# Shaping a minibinder against an ASCH domain-containing protein

Target, an ASCH domain-containing protein: MSRTKVLWVREPALQAILSGRKRVEVRVGYPNIRRLQRGDVLLLNERYPYRIRDIRVYPSHEALLAHEDPHTIAPHLRPEEVLPALRALYPPEKEALGVYALEIEPIEPSTNSQTDEATQ

Starting minibinder, 83 residues: QRALREYLKILLEFMRLFQKFLRLARTHGVGSKARKDFRRDFRKVMRRYRELRKKAGAKGRVFIEFFQFVFRIFEDYMDLLDD

Co-folded model of the target and the binder:
Amino acid sequence: MSRTKVLWVREPALQAILSGRKRVEVRVGYPNIRRLQRGDVLLLNERYPYRIRDIRVYPSHEALLAHEDPHTIAPHLRPEEVLPALRALYPPEKEALGVYALEIEPIEPSTNSQTDEATQ
Amino acid sequence: QRALREYLKILLEFMRLFQKFLRLARTHGVGSKARKDFRRDFRKVMRRYRELRKKAGAKGRVFIEFFQFVFRIFEDYMDLLDD
Repeated sequence: MSRTKVLWVREPALQAILSGRKRVEVRVGYPNIRRLQRGDVLLLNERYPYRIRDIRVYPSHEALLAHEDPHTIAPHLRPEEVLPALRALYPPEKEALGVYALEIEPIEPSTNSQTDEATQ
Repeated sequence: QRALREYLKILLEFMRLFQKFLRLARTHGVGSKARKDFRRDFRKVMRRYRELRKKAGAKGRVFIEFFQFVFRIFEDYMDLLDD
């Protein structure tokens, strides 16, 4: 059975998620992050439900960015700005907890009529 | 101006609560009672924040965004309180 967990994101990251540009949230492996599982629901800023589609763990922010697309993590930043921005959120020693890439997708109300809508 | 003062009051209350929590975590460890007291006080601050968020227009947006940043930072440190 999936769980719902409130997570807080800063406004630029939130807007990037809501627009669909940001699909991966990066955290270090504090217990509240380590307990997350695929299929869990993140209630972003108490308002916006997103399902965890996948979780990938890396030994450092640098290792994470070698395998993840920085545009899916922080599309509002230039690529060279992403590593410093992620590192600034945590003391350096906290990378030892593991660096988690949380891949998320929006949760939409169930409806059969939306599956064949044309997009331009 | 009066909406600005209300935002600042809530911010100051949250910062005092956060500073108290960090001092306890650094110097004496945080027992179950201190965690419960902190969660109770944090819930009170969150209720006031939610009321301001409902009322916030464009003028309040900067403070709401700043609170989101503060809650983001605080949440990462709350794992010291979870089992």

The binder's second and third helices meet around the target's Trp8. Helix 2 faces the target's Asn45 and Glu46, while helix 3 runs from the target's Arg10 and Glu11 toward its Tyr30 and Tyr90.

All structures and binding changes here come from computer prediction, not laboratory measurement. Each trial modifies the running best and is compared with it. Residues belong to the binder unless identified as the target's.

## Along helix 3

Q: Trial 1 puts isoleucine in place of Val45, asparagine in place of Glu75 and glutamate in place of Leu80. Should I worry about binding?

A: No, predicted binding improves, and this becomes the running best. Asn75 keeps glutamate's packing and its hydrogen bond to the target's Trp8 backbone, adding one to target Arg27. Leu80 has no lasting contact, whereas Glu80 lies against target Tyr30 and forms a salt bridge with target Lys94. Position 45 stays off the interface. The new polar contacts plausibly help, but no swap is isolated.

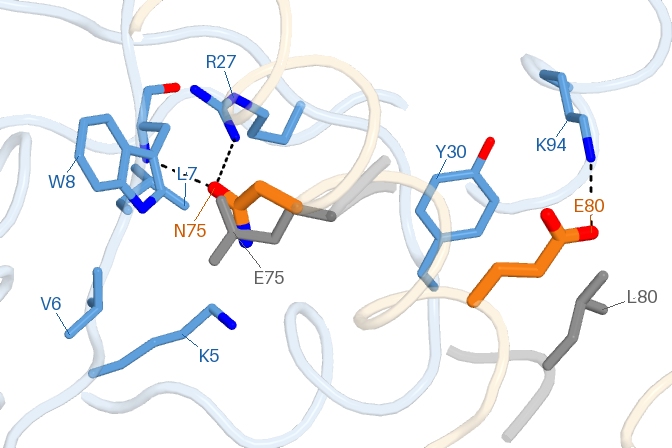
Asparagine in place of Glu75 and glutamate in place of Leu80, with old side chains gray, new ones orange and target residues, including Trp8, Arg27, Tyr30 and Lys94, blue. These views use one predicted model apiece and draw its polar contacts as dashes; the text counts only contacts that most of the models share.

Q: How does trial 2, aspartate in place of Glu80, alter recognition of the target?

A: Predicted recognition worsens sharply. The binder cannot be placed reliably, so its new contacts are unknown. Aspartate keeps the charge but is one carbon shorter, perhaps too short to reach both target Tyr30 and Lys94.

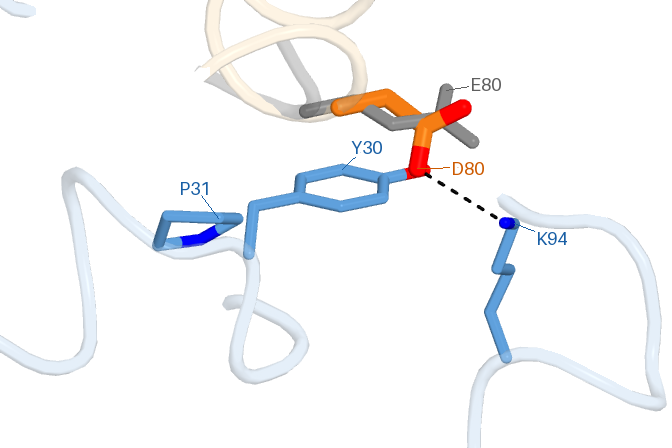
Aspartate in place of Glu80, with target Tyr30, Pro31 and Lys94.

Q: Does trial 3, threonine in place of Gln68, impair binding?

A: Yes, modelled binding is badly impaired. Gln68 rests against target Trp8 and hydrogen-bonds to target Glu11 and Asn45. The shorter threonine only grazes target Val9, Arg10 and Glu11, apparently finding no replacement bond in this setting.

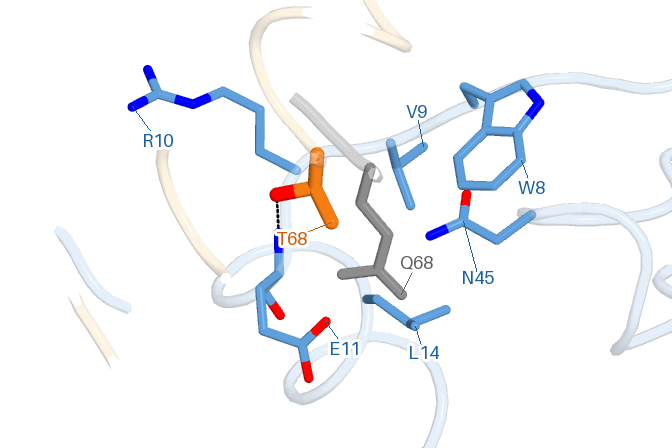
Threonine in place of Gln68, with target Trp8, Glu11 and Asn45.

## Helix 2 and its charged neighbours

Q: Is it true that trial 4, alanine in place of Arg50, leaves binding unaffected?

A: No, predicted binding rises greatly, and Ala50 is carried forward. The salt bridge from position 50 to target Glu46 disappears, but binder Arg43 forms one instead, and binder Arg47 also meets that glutamate. Removing a long side chain may let its neighbours engage more comfortably.

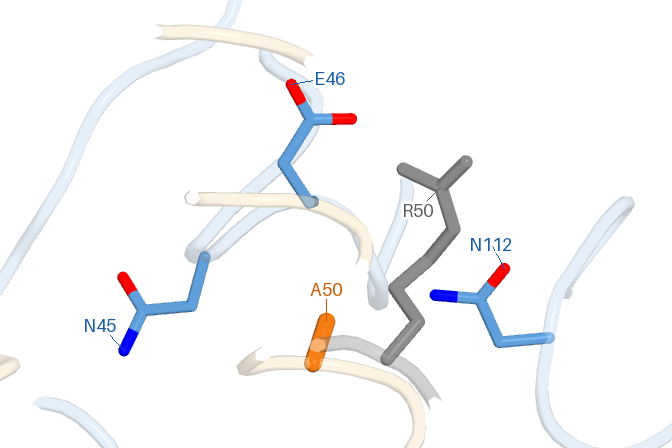
Alanine in place of Arg50, with target Asn45 and Glu46.

Q: Trial 5 puts glutamine in place of Leu4, arginine in place of Lys20 and glycine in place of Met46. Might that wreck binding?

A: No, it is expected to enhance binding, and all three join the running best. Positions 4 and 20, on helix 1, make no lasting target contact. Gly46 gives up methionine's packing against target Trp8, while Phe42 now reaches that ring and Arg43 reaches target Val6. The vacated space may permit this fit, though glycine's own contribution is unknown.

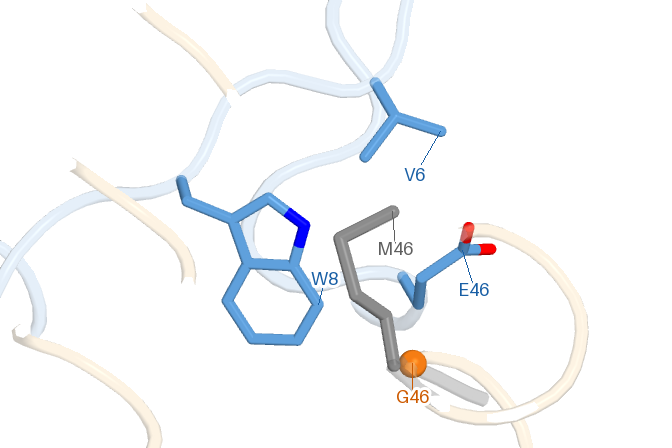
Glycine in place of Met46, with target Val6, Trp8 and Glu46.

Q: How does recognition change in trial 6, with alanine in place of Arg53, proline in place of Lys54 and leucine in place of Tyr77?

A: Computed recognition worsens. Ala53 loses arginine's salt bridge to target Glu11, Pro54 still touches target Arg47, and position 77 remains off the interface. Both the lost charge and a proline within a helix are suspects.

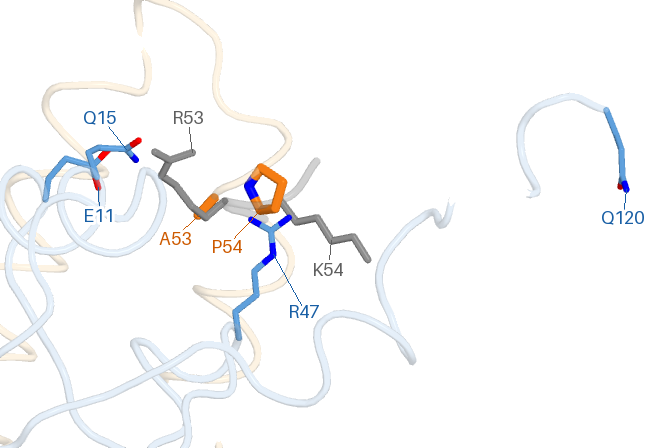
Alanine in place of Arg53 and proline in place of Lys54, with target Glu11 and Arg47.

Q: Does trial 7, alanine in place of Arg53 alone, impair binding?

A: Yes, predicted binding weakens. Alanine merely brushes target Arg47 and cannot pair with target Glu11. That salt bridge seems to outweigh any repulsion between Arg53 and the target's Arg47.

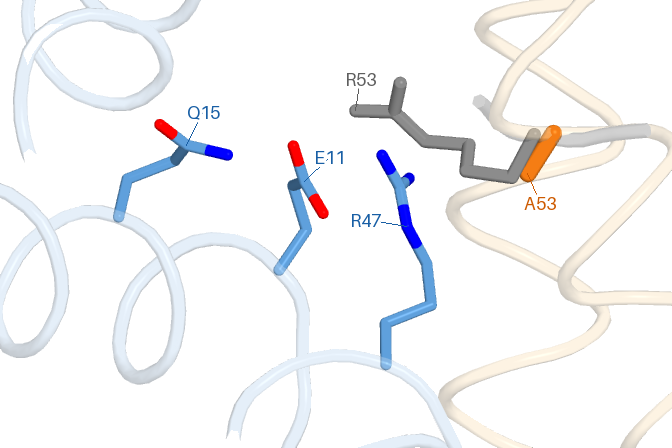
Alanine in place of Arg53, with target Glu11, Gln15 and Arg47.

Q: Is binding unaffected in trial 8, with proline in place of Lys54 alone?

A: No, it is predicted to drop. Lysine's contact with target Arg47 is lost here, although proline keeps it in trial 6. The likelier problem is helix distortion, since proline lacks the backbone hydrogen that helical bonding uses.

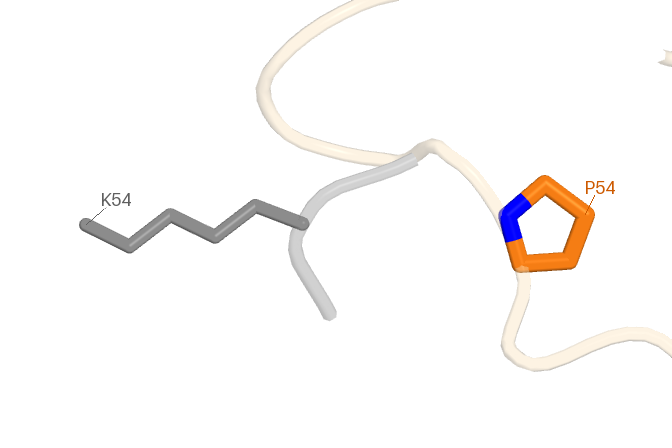
Proline in place of Lys54, with the old binder laid onto the new pose.

Q: Trial 9 puts lysine in place of Arg43, proline in place of Lys54 and alanine in place of Asp82. Should I be concerned?

A: Yes, binding is predicted to worsen greatly. Arg43 touches target Val6 and pairs with target Glu46, whereas lysine scarcely reaches that glutamate. Pro54 still meets target Arg47, but position 82 leaves target Pro31, and Asn75 loses its bond to the target's Trp8 backbone. Several losses may add to proline's cost.

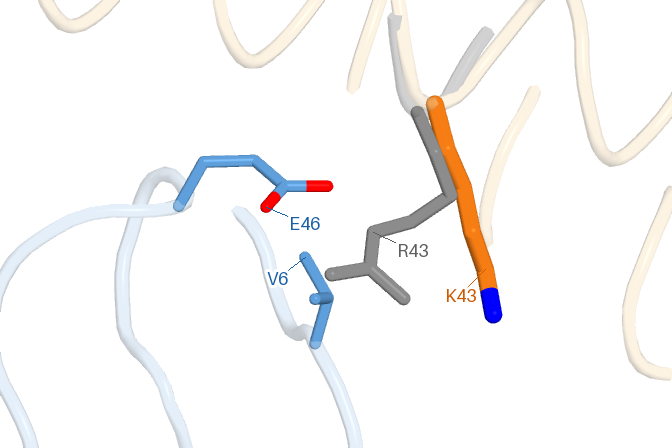
Lysine in place of Arg43, with target Val6 and Glu46.

## Around target Trp8 and out to the rim

Q: How is recognition altered in trial 10, with glycine in place of Phe69, tyrosine in place of Phe71 and leucine in place of Arg72?

A: Modelled recognition becomes much worse. Tyr71 and Leu72 still meet target Trp8, but leucine loses arginine's contact with target Arg27 and hydrogen bond to target Tyr90. Glycine surrenders most of the contact with target Arg10 and may loosen the helix. These effects cannot be separated.

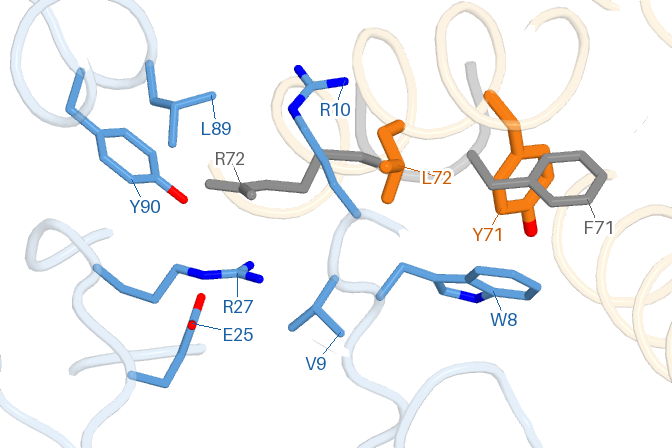
Tyrosine in place of Phe71 and leucine in place of Arg72, with target Trp8, Arg27 and Tyr90.

Q: Does trial 11, glutamate in place of Lys54, impair binding?

A: No, predicted binding stays about level, and the running best keeps lysine. Packing against target Arg47 becomes a salt bridge, so the contacts alone do not explain the lack of gain.

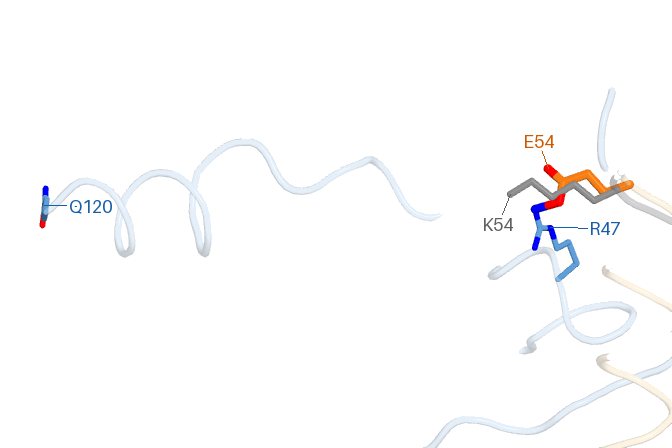
Glutamate in place of Lys54, with target Arg47 and Gln120.

Q: Is it true that trial 12, alanine in place of Asp82, leaves binding unaffected?

A: Yes, computed binding is essentially unchanged, and the swap is not kept. Either side chain in this loop can rest against target Pro31. This suggests that trial 9's larger drop owes more to Lys43, or to the combination, than to Ala82 alone.

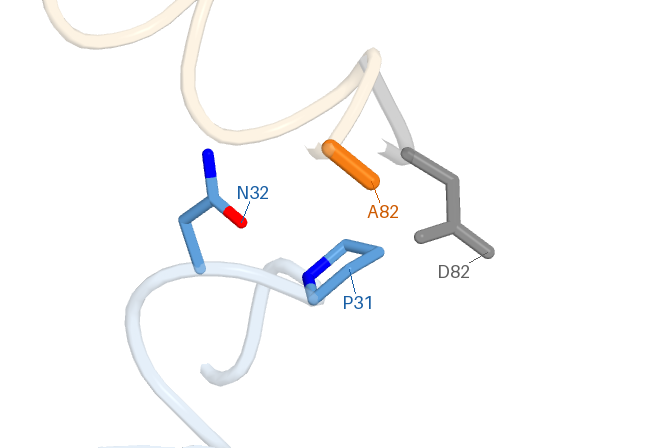
Alanine in place of Asp82, with target Pro31 and Asn32.

Q: Trial 13 puts lysine in place of binder Arg47, aspartate in place of Phe71 and lysine in place of Arg72. Is there cause for worry?

A: Yes, predicted binding falls steeply. No dependable arrangement emerges, leaving the fate of contacts with target Glu46, Trp8 and Tyr90 unknown. Replacing a ring beside target Trp8 with a charge is plausibly costly, but either lysine could contribute.

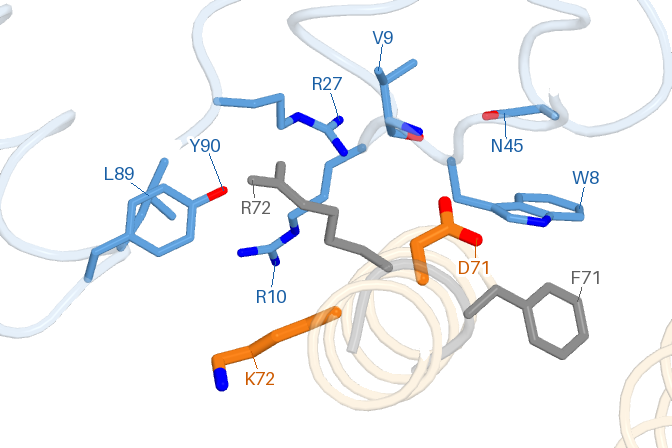
Aspartate in place of Phe71 and lysine in place of Arg72, laid onto the earlier pose with target Trp8, Arg27 and Tyr90.

Q: How does recognition respond in trial 14, with aspartate in place of Glu65, leucine in place of Phe69 and tyrosine in place of Asp83?

A: Predicted recognition is about the same, and the running best stands. Positions 65 and 83 only skim the target before and after. Leucine keeps phenylalanine's packing against target Arg10, suggesting that position 69 need not be aromatic.

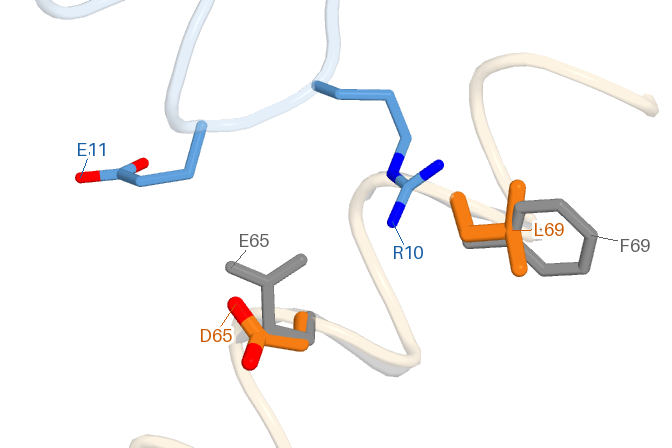
Aspartate in place of Glu65 and leucine in place of Phe69, with target Arg10 and Glu11.

## Polar contacts across both helices

Q: Is binding impaired in trial 15, with tyrosine in place of Phe69, isoleucine in place of Asn75 and asparagine in place of Asp83?

A: Yes, severely, according to the prediction. The complex is too uncertain to read new contacts. Isoleucine's side chain cannot reproduce Asn75's hydrogen bond to the target's Trp8 backbone, a possible cause, though the other swaps are not ruled out.

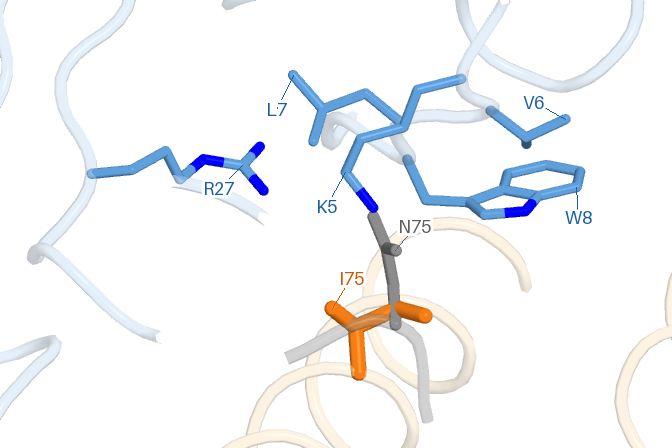
Isoleucine in place of Asn75, laid onto the earlier pose with target Leu7, Trp8 and Arg27.

Q: Would binding be unaffected in trial 16, with tyrosine in place of Gln68, glutamine in place of Phe69 and tryptophan in place of Asp79?

A: No, modelled binding drops heavily. Tyr68 touches target Trp8 but loses the hydrogen bond to target Glu11, and Gln69 hardly reaches target Arg10. Trp79 lies against target Lys5 and Asn32 without the former salt bridge and backbone hydrogen bond. Added bulk seems a poor substitute for these polar links.

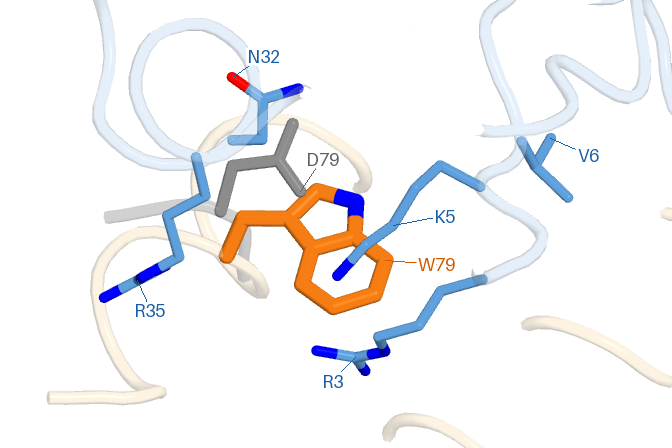
Tryptophan in place of Asp79, with the old binder laid onto the new pose beside target Lys5 and Asn32.

Q: Trial 17 puts threonine in place of Gln68 again, on the current running best. Should I worry?

A: No, predicted binding hardly changes, and Gln68 stays. Unlike in trial 3, threonine settles against target Arg10 and Glu11 and hydrogen-bonds to the latter's backbone, seemingly replacing glutamine's hold. A swap's effect can depend on the design around it.

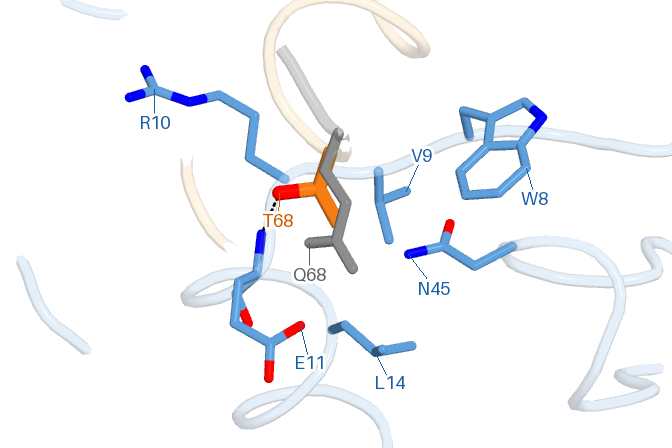
Threonine in place of Gln68, with target Trp8, Arg10 and Glu11.

Q: How does trial 18 alter recognition, with lysine in place of Arg43, alanine in place of Lys54 and methionine in place of Phe71?

A: Recognition is predicted to worsen. Met71 preserves packing against target Trp8, but Ala54 only brushes target Arg47, and Lys43 again loses the salt bridge to target Glu46. Positive charge alone may be insufficient at position 43, although that swap is never isolated.

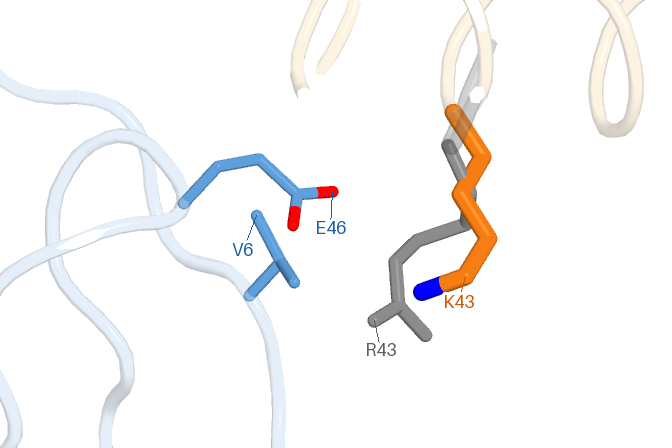
Lysine in place of Arg43, with target Val6 and Glu46.

## The whole interface

The overall best comes from trial 5 and carries Gln4, Arg20, Ile45, Gly46, Ala50, Asn75 and Glu80. Its interface is confidently modelled, and its predicted binding is far better than the starting design's.

Final sequence: QRAQREYLKILLEFMRLFQRFLRLARTHGVGSKARKDFRRDFRKIGRRYAELRKKAGAKGRVFIEFFQFVFRIFNDYMDELDD

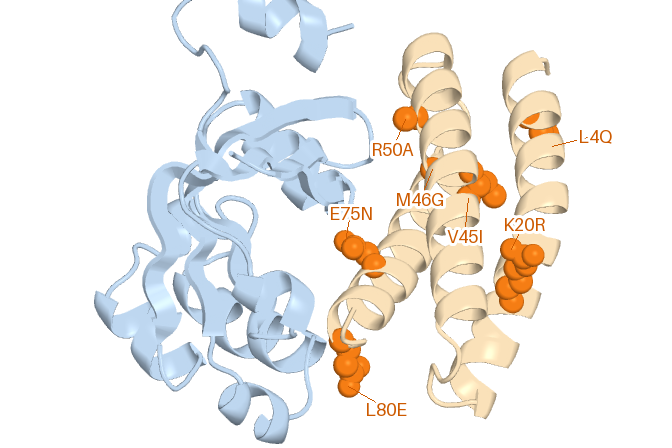
The final complex, with the target pale blue, the binder pale orange and side chains that differ from the start as orange spheres.

The predictions favor a binder that surrounds target Trp8 with nonpolar surface, here from Phe42, Tyr49 and Phe71, and secures the edges with polar contacts. Single swaps support small alanine at 50, arginine at 53 facing target Glu11, and glutamate at 80 reaching target Tyr30 and Lys94. Position 68 appears to need a hydrogen bond to target Glu11.

Grouped swaps give less certain support for Arg43 and Asp79 as salt-bridge partners, Arg72 and Asn75 as hydrogen-bond partners, a small residue at 46 and a hydrophobic one at 69. Positions 65, 82 and 83 look more tolerant. The predictions favor avoiding proline at 54, shortening of Glu80 and, more tentatively, charge at 71 or bulky replacements for the polar anchors.